Side-chain choices in a minibinder for tRNA 5-hydroxyuridine methyltransferase

The target, tRNA 5-hydroxyuridine methyltransferase from Bacillota: MELINKRYIPEYLRSLIVEKDDEMAEFRLQCEEKKIPIVHKEVGQLIKLLITMTNTKRILELGTAVGYSSIMMSKIIDSEDGLITTVERRQLFIDQAKSNIDKYNPPTPIEIREGDALEVLDSIEGEYDMIFLDAAKSKYMDFFPRCMKLLKPGGLIVSDNVLYKGMIATDDLVVRRQKTIVRKMRQYLKFISEHEALETSILPMGDGVSISYKK

The starting binder, 93 residues long: GKSIEEEYEELKEQLVYAMIKLWAEMDDDDKDLEKFVKQFVKKLGEGDLDEVEKLIEKFFKKKLEDDDEDLKEVKKRFEEILKQAKRVQKMLQ

Co-folded model of the target and the binder:
């Protein structure tokens, strides 16, 4: 699927990624065949690299979906006290995620917190090395102050789908039903780019990814 | 190979995957979407494919605009799967 780049570019990048884990390769292909939305292969590879580079132990994920990203990250974390806390409110996704976690039995514990992301964020204790935003694109600004409290200094906030099929970058692409999401995402991207406590890069990879380092 | 019962269950599963795709195309705080999903899951579980069809038609009539190719694709997929599911369900009766 061509989103924000000429199709041959992401196709080439994906062709270079060697999936050494046969179970995860099978899981990804099954999701693609069923048209279940999962992280783009090249974005997943970036996340794996970030986890490895920063020696990430504890991840907070907003947007469990079918659990693909949670399970992928669980297999990369190299720590006995590692943890993935993942948040989802949509029961169809929760059921799928629990089934997949049971099936693939990933090594780092995955804790699904069921409920509205804002309510869950207000109830969570502890600190995280990385926060992955992959849900409720219109609410990233609302999530942000809560995420900053939970994120360790030196940690990362990774926000997925921040260019939203390119609609964020030009009004010419904006579909009427998406006007509010586009406005709020533009607000979020400007805010994190200007934020003095962050060092942020926004990448035109997949459907757009922002990486914000907490100073 | 597949029995008629197996084919029917697979088609119902495909309707659920089409719903998952729809949810991914829309923000999950859309009240019309939330109501639609709740009713869809209930009626699909009851096997009431005629009511499932009515729910789909009503939702897309309200939400679909002429230039929204992503939602058009999702609607088409619902319609294709539902047509086959109703045919197979009738064969089971």
């Amino acid at each position: 699927m061509e989103l924000i780049n000429k199709r041959y570019i992401p196709e080439y990048l994906r062709s270079l990624i060697v999936e050494k884990d046969d179970e995860m390769a099978e899981f990804r292909l099954q999701c693609e065949e069923k048209k279940i939305p999962i992280v783009h292969k090249e974005v997943g590879q970036l996340i794996k690299l970030l986890i490895t580079m920063t020696n990430t132990k504890r991840i907070l994920e907003l947007g469990t979906a079918v659990g693909y990203s949670s399970i992928m990250m669980s297999k990369i974390i190299d720590s006995e006290d590692g943890l993935i806390t993942t948040v989802e409110r949509r029961q169809l996704f929760i059921d799928q995620a629990k089934s997949n976690i049971d099936k693939y039995n990933p090594p780092t514990p995955i804790e699904i917190r069921e409920g509205d992301a804002l309510e869950v964020l207000d109830s969570i204790e502890g600190e995280y090395d990385m926060i992955f935003l992959d849900a409720a694109k219109s609410k990233y600004m609302d999530f942000f102050p809560r995420c900053m409290k939970l994120l360790k200094p030196g940690g990362l906030i990774v926000s997925d789908n921040v260019l939203y099929k390119g609609m964020i970058a030009t009004d010419d692409l904006v579909v009427r039903r998406q006007k509010t999401i586009v406005r709020k995402m533009r607000q979020y991207l400007k805010f994190i780019s200007e934020h003095e406590a962050l060092e942020t890069s926004i990448l035109p990879m997949g459907d757009g990814v922002s990486i914000s380092y907490k100073k | 190979g597949k029995s008629i019962e197996e084919e029917y269950e697979e088609l119902k599963e495909q309707l659920v995957y089409a719903m998952i795709k729809l949810w991914a195309e829309m923000d999950d705080d859309d009240k019309d979407l939330e109501k639609f999903v709740k009713q869809f899951v209930k009626k699909l579980g009851e096997g009431d494919l005629d009511e499932v069809e009515k729910l789909i038609e009503k939702f897309f009539k309200k939400k679909l605009e002429d230039d929204d190719e992503d939602l058009k694709e999702v609607k088409k997929r619902f319609e294709e799967i539902l047509k086959q599911a109703k045919r197979v369900q009738k064969m089971l009766q």

The binder's first helix lies against target Leu92, Phe93, Ile36 and Pro37, a hydrophobic surface. Acidic binder residues elsewhere pair with target Arg89, Lys165, Arg176 and Arg177. All structures and outcomes here are computed, not measured. Each mutant is compared with the parent, the best design so far, and residues belong to the binder unless marked as the target's.

1. Problem: Do Asp27 to Phe and Asp28 to Tyr together reduce the binder's hold on the target? Solution: Yes, the predicted hold is reduced, and the parent stays. Phe27 trades a hydrogen bond to target Ser138 and contact with target Ile181 for packing against target Arg177. Tyr28 reaches target Ile181 but loses a backbone hydrogen bond to target Arg89, while Glu25 loses its salt bridge to target Lys165. Aromatic rings probably substitute poorly for acids among these basic residues.

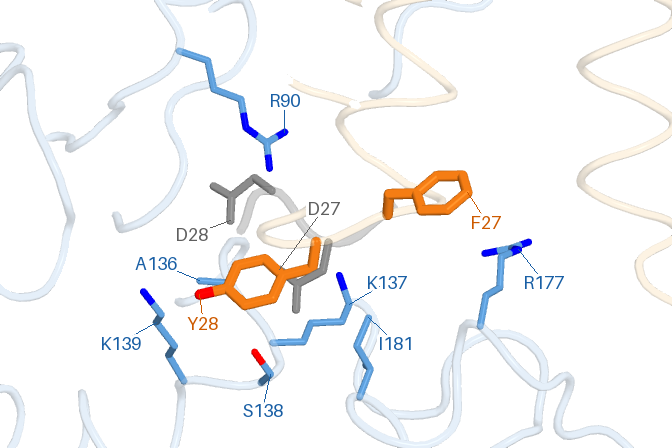
Asp27 to Phe and Asp28 to Tyr near target Ala136, Ser138, Arg177 and Ile181, with old side chains gray, new ones orange and target residues blue. Throughout, dashed lines are the polar contacts of just the one model drawn; the text goes by what most predictions agree on, which may be fewer bonds.

2. Problem: How does predicted affinity change with Tyr17 to Trp and Leu71 to Trp? Solution: It falls, and both are dropped. In the parent, Tyr17 rests against target Lys34 and Ile36, and Leu71 against target Arg177. The mutant cannot be placed reliably on the target, so crowding by the larger rings is only a guess.

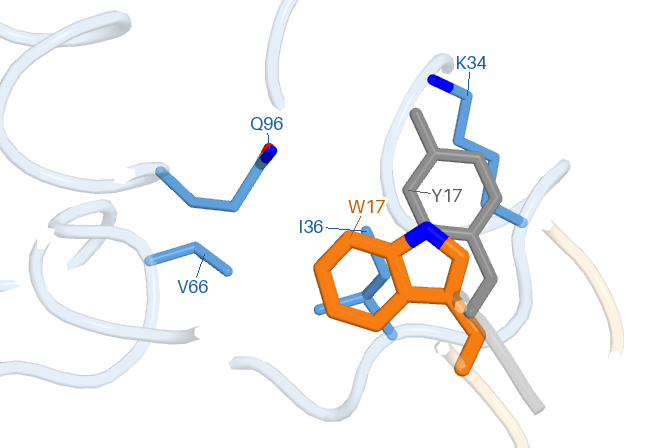
Tyr17 to Trp near target Lys34 and Ile36.

3. Problem: Is Ile20 to Met expected to enhance or reduce affinity? Solution: It is expected to enhance it, and this mutant becomes the parent. Isoleucine touches target Phe93, whereas methionine also reaches target Leu92 and Gln96. A flexible, unbranched chain seems to fit this surface better, even though Tyr17 loses its hydrogen bond to target Lys34.

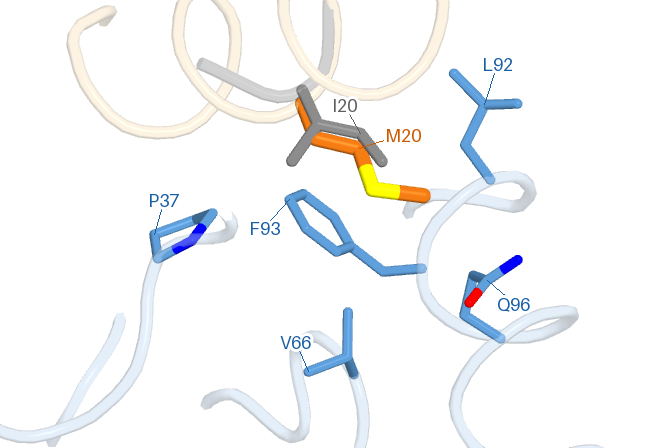
Ile20 to Met near target Leu92, Phe93 and Gln96.

4. Problem: Does Trp23 to Gln leave binding intact? Solution: Yes, and it improves predicted binding, so Gln23 is carried forward. This first-helix position keeps target Arg90 and Phe93 but releases target Leu92, which Val16 and Met19 now contact. Asp28 loses a salt bridge to target Arg90. Removing the bulky indole may let the helix settle more comfortably.

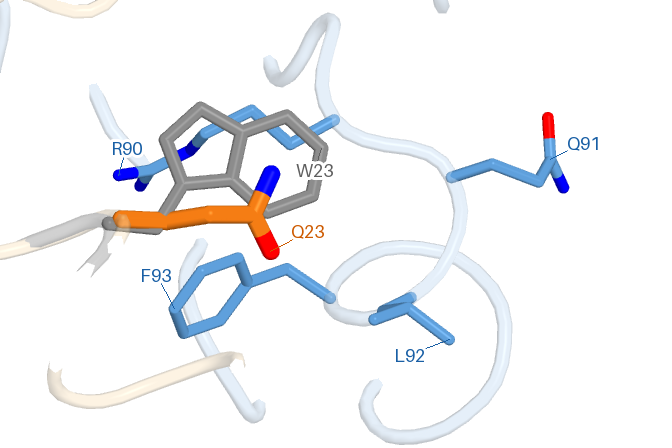
Trp23 to Gln near target Arg90, Leu92 and Phe93.

5. Problem: Does Glu13 to Gln loosen the binder's hold? Solution: No, the predicted hold is about the same, and the parent stays. Glu13, on the first helix, has no lasting partner, and glutamine only grazes target Gln96. The charge appears to matter little here.

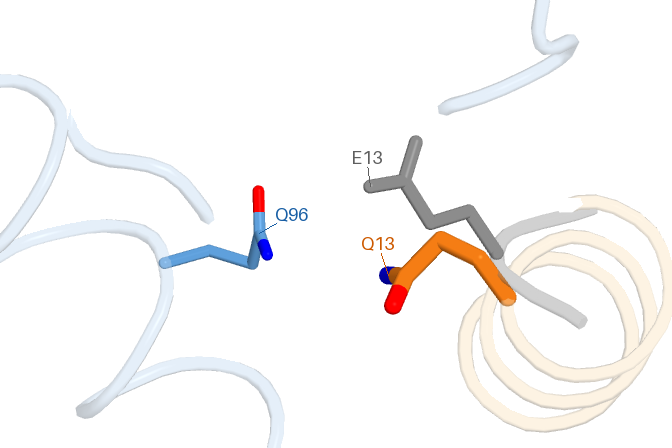
Glu13 to Gln near target Gln96.

6. Problem: What happens to predicted affinity with Tyr17 to Phe and Asp66 to Pro? Solution: It holds steady, and neither is kept. Phenylalanine meets target Lys34 and Ile36 as tyrosine does, suggesting that the ring suffices. Loop position 66 makes no lasting target contact in either form.

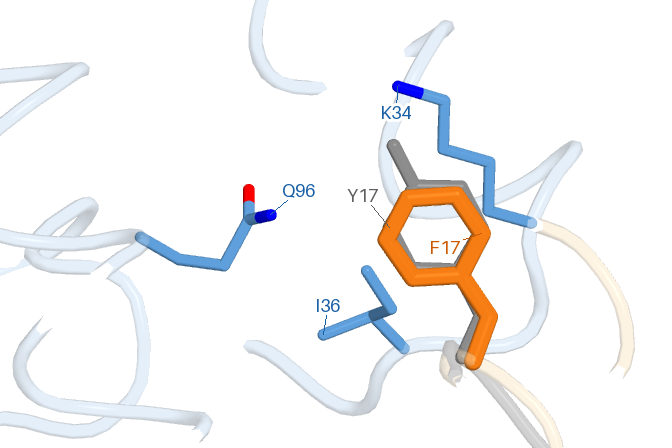
Tyr17 to Phe near target Lys34 and Ile36.

7. Problem: Is Glu34 to His expected to be affinity-enhancing or affinity-reducing? Solution: It is expected to be neither, so Glu34 stays. The second helix gives up its salt bridge to target Arg89, which histidine merely brushes. Asp29 pairs with that arginine instead, perhaps compensating.

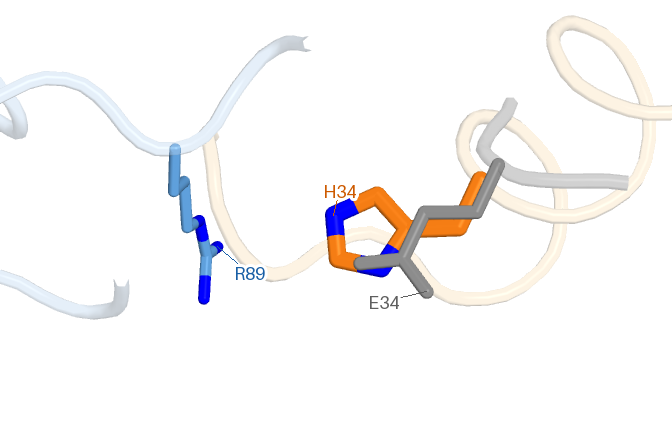
Glu34 to His near target Arg89.

8. Problem: Do Glu65 to Asp and Leu71 to Glu leave binding intact? Solution: No, they impair predicted binding and are dropped. The shorter Asp65 loses the loop's salt bridge to target Arg176. On the fourth helix, Glu71 replaces packing against target Arg177 with a salt bridge, while Glu25 loses its backbone hydrogen bond to that arginine. The new charge pair apparently cannot repay the losses, though neither mutation can be blamed alone.

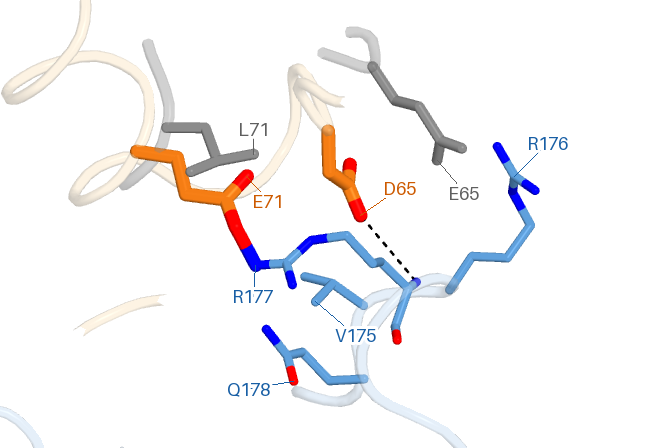
Glu65 to Asp and Leu71 to Glu near target Arg176 and Arg177.

9. Problem: Do Asp29 to Tyr and Asp67 to Trp reduce how well the binder holds on? Solution: Yes, the predicted hold is greatly reduced, and the parent stays. Tyr29 gains a hydrogen bond to target Asp116 but forfeits the salt bridge to target Lys139. Trp67 leans on target Val175, which Asp68 releases. Met20 also leaves target Gln96, and Val41 leaves target Leu92. Exchanging loop acids for large rings may cost both charge pairing and fit.

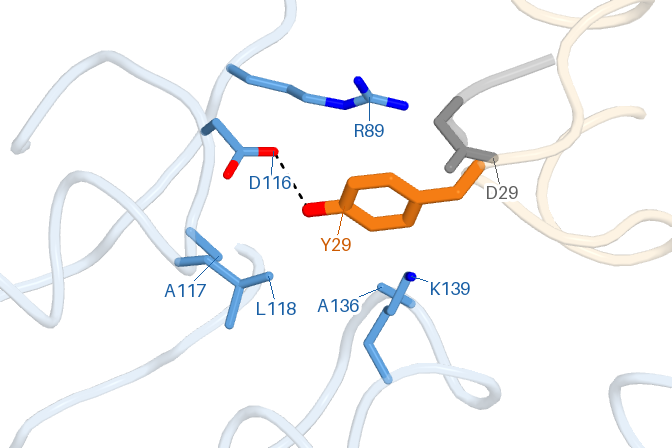
Asp29 to Tyr near target Asp116, Ala136 and Lys139.

10. Problem: What change in predicted affinity follows Asp27 to Glu? Solution: It holds steady, so the parent is unchanged. Aspartate only skims target Ser138, while the longer glutamate hydrogen-bonds to it and rests against target Ile181. Asp28 shifts its packing from target Ala136 to target Arg89. The added contacts bring no clear benefit.

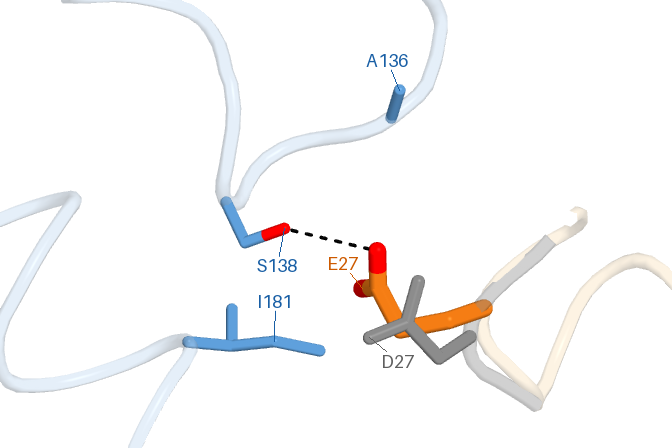
Asp27 to Glu near target Ser138 and Ile181.

11. Problem: Should Tyr17 to Phe alone enhance or reduce affinity? Solution: It is expected to do neither, and Tyr17 stays. Either ring lies against target Lys34 and Ile36. The hydroxyl makes no hydrogen bond to the target in this parent and appears dispensable.

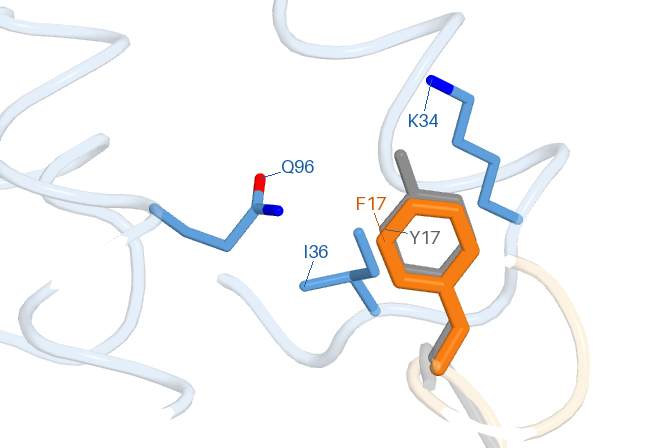
Tyr17 to Phe near target Lys34, Ile36 and Gln96.

12. Problem: Is binding left intact by Met19 to Phe and Met20 to Gly? Solution: No, predicted binding is severely impaired, and both are dropped. Phe19 still meets target Leu92, but Gly20 has no side chain to lay against target Phe93 and Gln96. The binder shifts, with Tyr17 leaving target Lys34 and Ile36, and Gln23 leaving target Phe93. Glycine may leave a gap and destabilize the helix, although Phe19 could contribute too.

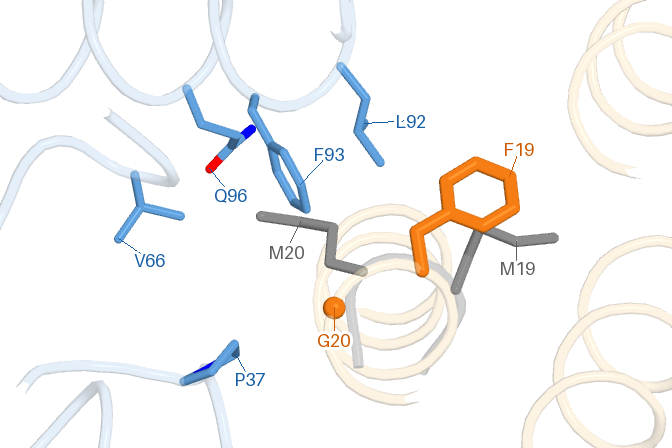
Met19 to Phe and Met20 to Gly near target Leu92, Phe93 and Gln96.

13. Problem: Do Ala24 to Ser and Asp27 to Glu weaken the hold on the target? Solution: No, the predicted hold becomes firmer, and both enter the parent. Ser24 keeps the first helix against target Pro37, and Glu27 again reaches target Ser138 and Ile181. Asp28 exchanges its backbone hydrogen bond to target Arg89 for packing against target Arg89 and Arg90, and Asp67 hydrogen-bonds to the backbone of target Arg176. Since Glu27 alone is neutral, the gain probably involves Ser24, singly or with Glu27, though serine's own contact does not explain it.

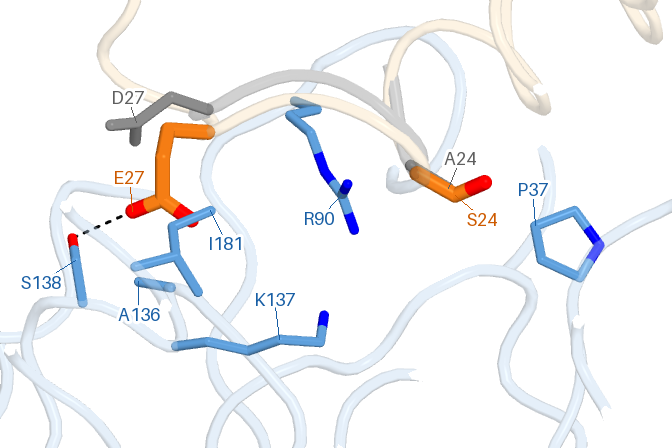
Ala24 to Ser and Asp27 to Glu near target Pro37, Ser138 and Ile181.

14. Problem: How does predicted affinity respond to Asp66 to Pro? Solution: It holds steady, and Asp66 stays. A glancing contact with target Arg176 disappears, as does Asp67's hydrogen bond to that residue's backbone. Neither seems essential.

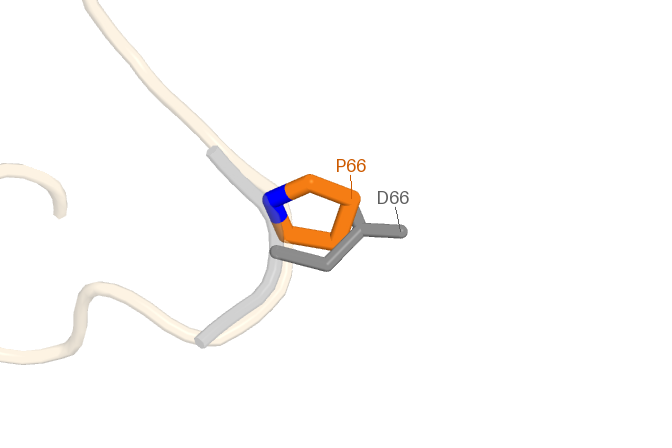
Asp66 to Pro, with no target residue close enough to draw.

15. Problem: Are Glu69 to Lys and Leu71 to Met expected to enhance or reduce affinity? Solution: They are expected to do neither and are not kept. Position 69, on the fourth helix, has no stable target partner with either charge. Methionine preserves leucine's contact with target Arg177, plausibly because both suit the nonpolar stretch of an arginine.

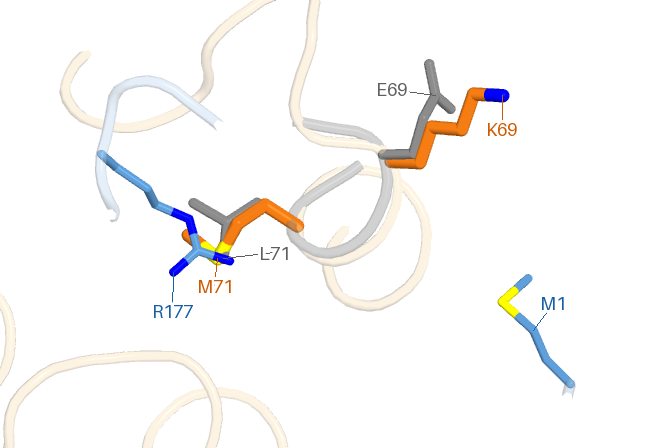
Glu69 to Lys and Leu71 to Met, with target Met1 and Arg177.

16. Problem: Do Leu33 to Val and Glu57 to Lys leave binding intact? Solution: Yes, predicted binding is essentially untouched, and the parent stays. These positions, on the second and third helices, make no lasting target contact before or after. Met26 gains contact with target Arg177 without evident benefit.

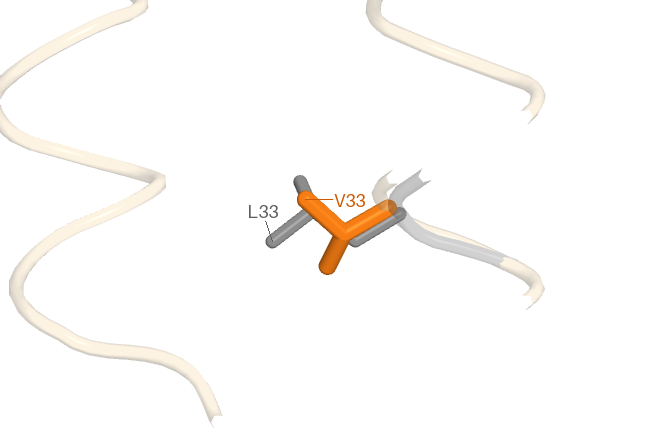
Leu33 to Val, with no target residue close enough to draw.

17. Problem: Does Met20 to Tyr reduce the binder's hold? Solution: Yes, the predicted hold is reduced, so Met20 stays. Tyrosine retains target Phe93, hydrogen-bonds to target Gln96 and adds target Ile36, Pro37, Val66 and Leu92. Nearby, backbone hydrogen bonds to target Arg90 replace Asp28's packing there. These richer contacts do not explain the decline; the rigid ring may strain the fit.

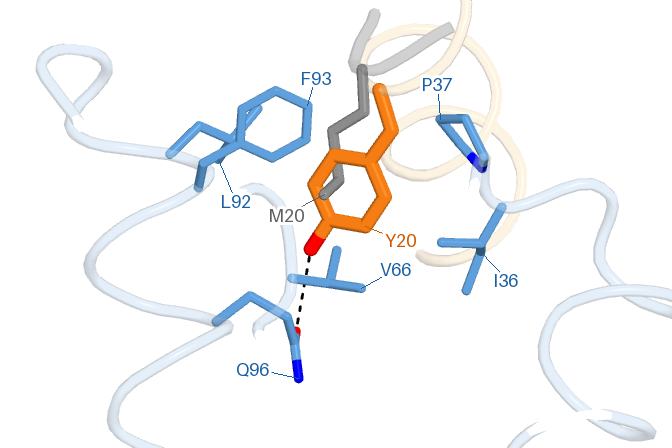
Met20 to Tyr near target Ile36, Pro37, Val66, Leu92, Phe93 and Gln96.

The best design carries Met20, Gln23, Ser24 and Glu27, and is predicted to bind far better than the start, with a confidently modelled interface: GKSIEEEYEELKEQLVYAMMKLQSEMEDDDKDLEKFVKQFVKKLGEGDLDEVEKLIEKFFKKKLEDDDEDLKEVKKRFEEILKQAKRVQKMLQ

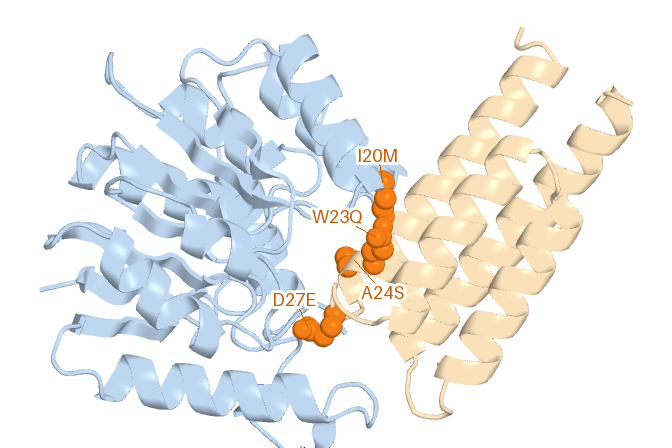
The final complex, with the target pale blue, the binder pale orange and side chains that differ from the start as orange spheres.

What does this target want? The predictions favor moderately sized side chains on its hydrophobic surface: Val16, Met19 and Val41 against target Leu92, flexible Met20 against target Phe93 and Gln96, and Gln23 beside target Arg90 and Phe93. Small Ser24 fits at target Pro37, and either tyrosine or phenylalanine at 17 serves target Lys34 and Ile36.

Around that surface, they favor acids with enough reach: Glu25 and Asp70 for target Lys165, Glu27 for target Ser138, Asp28 near target Arg89 and Arg90, Asp29 for target Lys139, Glu65 and Asp67 for target Arg176, and Asp68 for target Arg177. Leucine or methionine suits position 71. They disfavor tyrosine at 20 and tryptophan at 23. On the evidence of paired mutations only, they also disfavor aromatics replacing loop acids, Phe19 with Gly20, Asp65 with Glu71 and, less certainly, tryptophans at 17 and 71.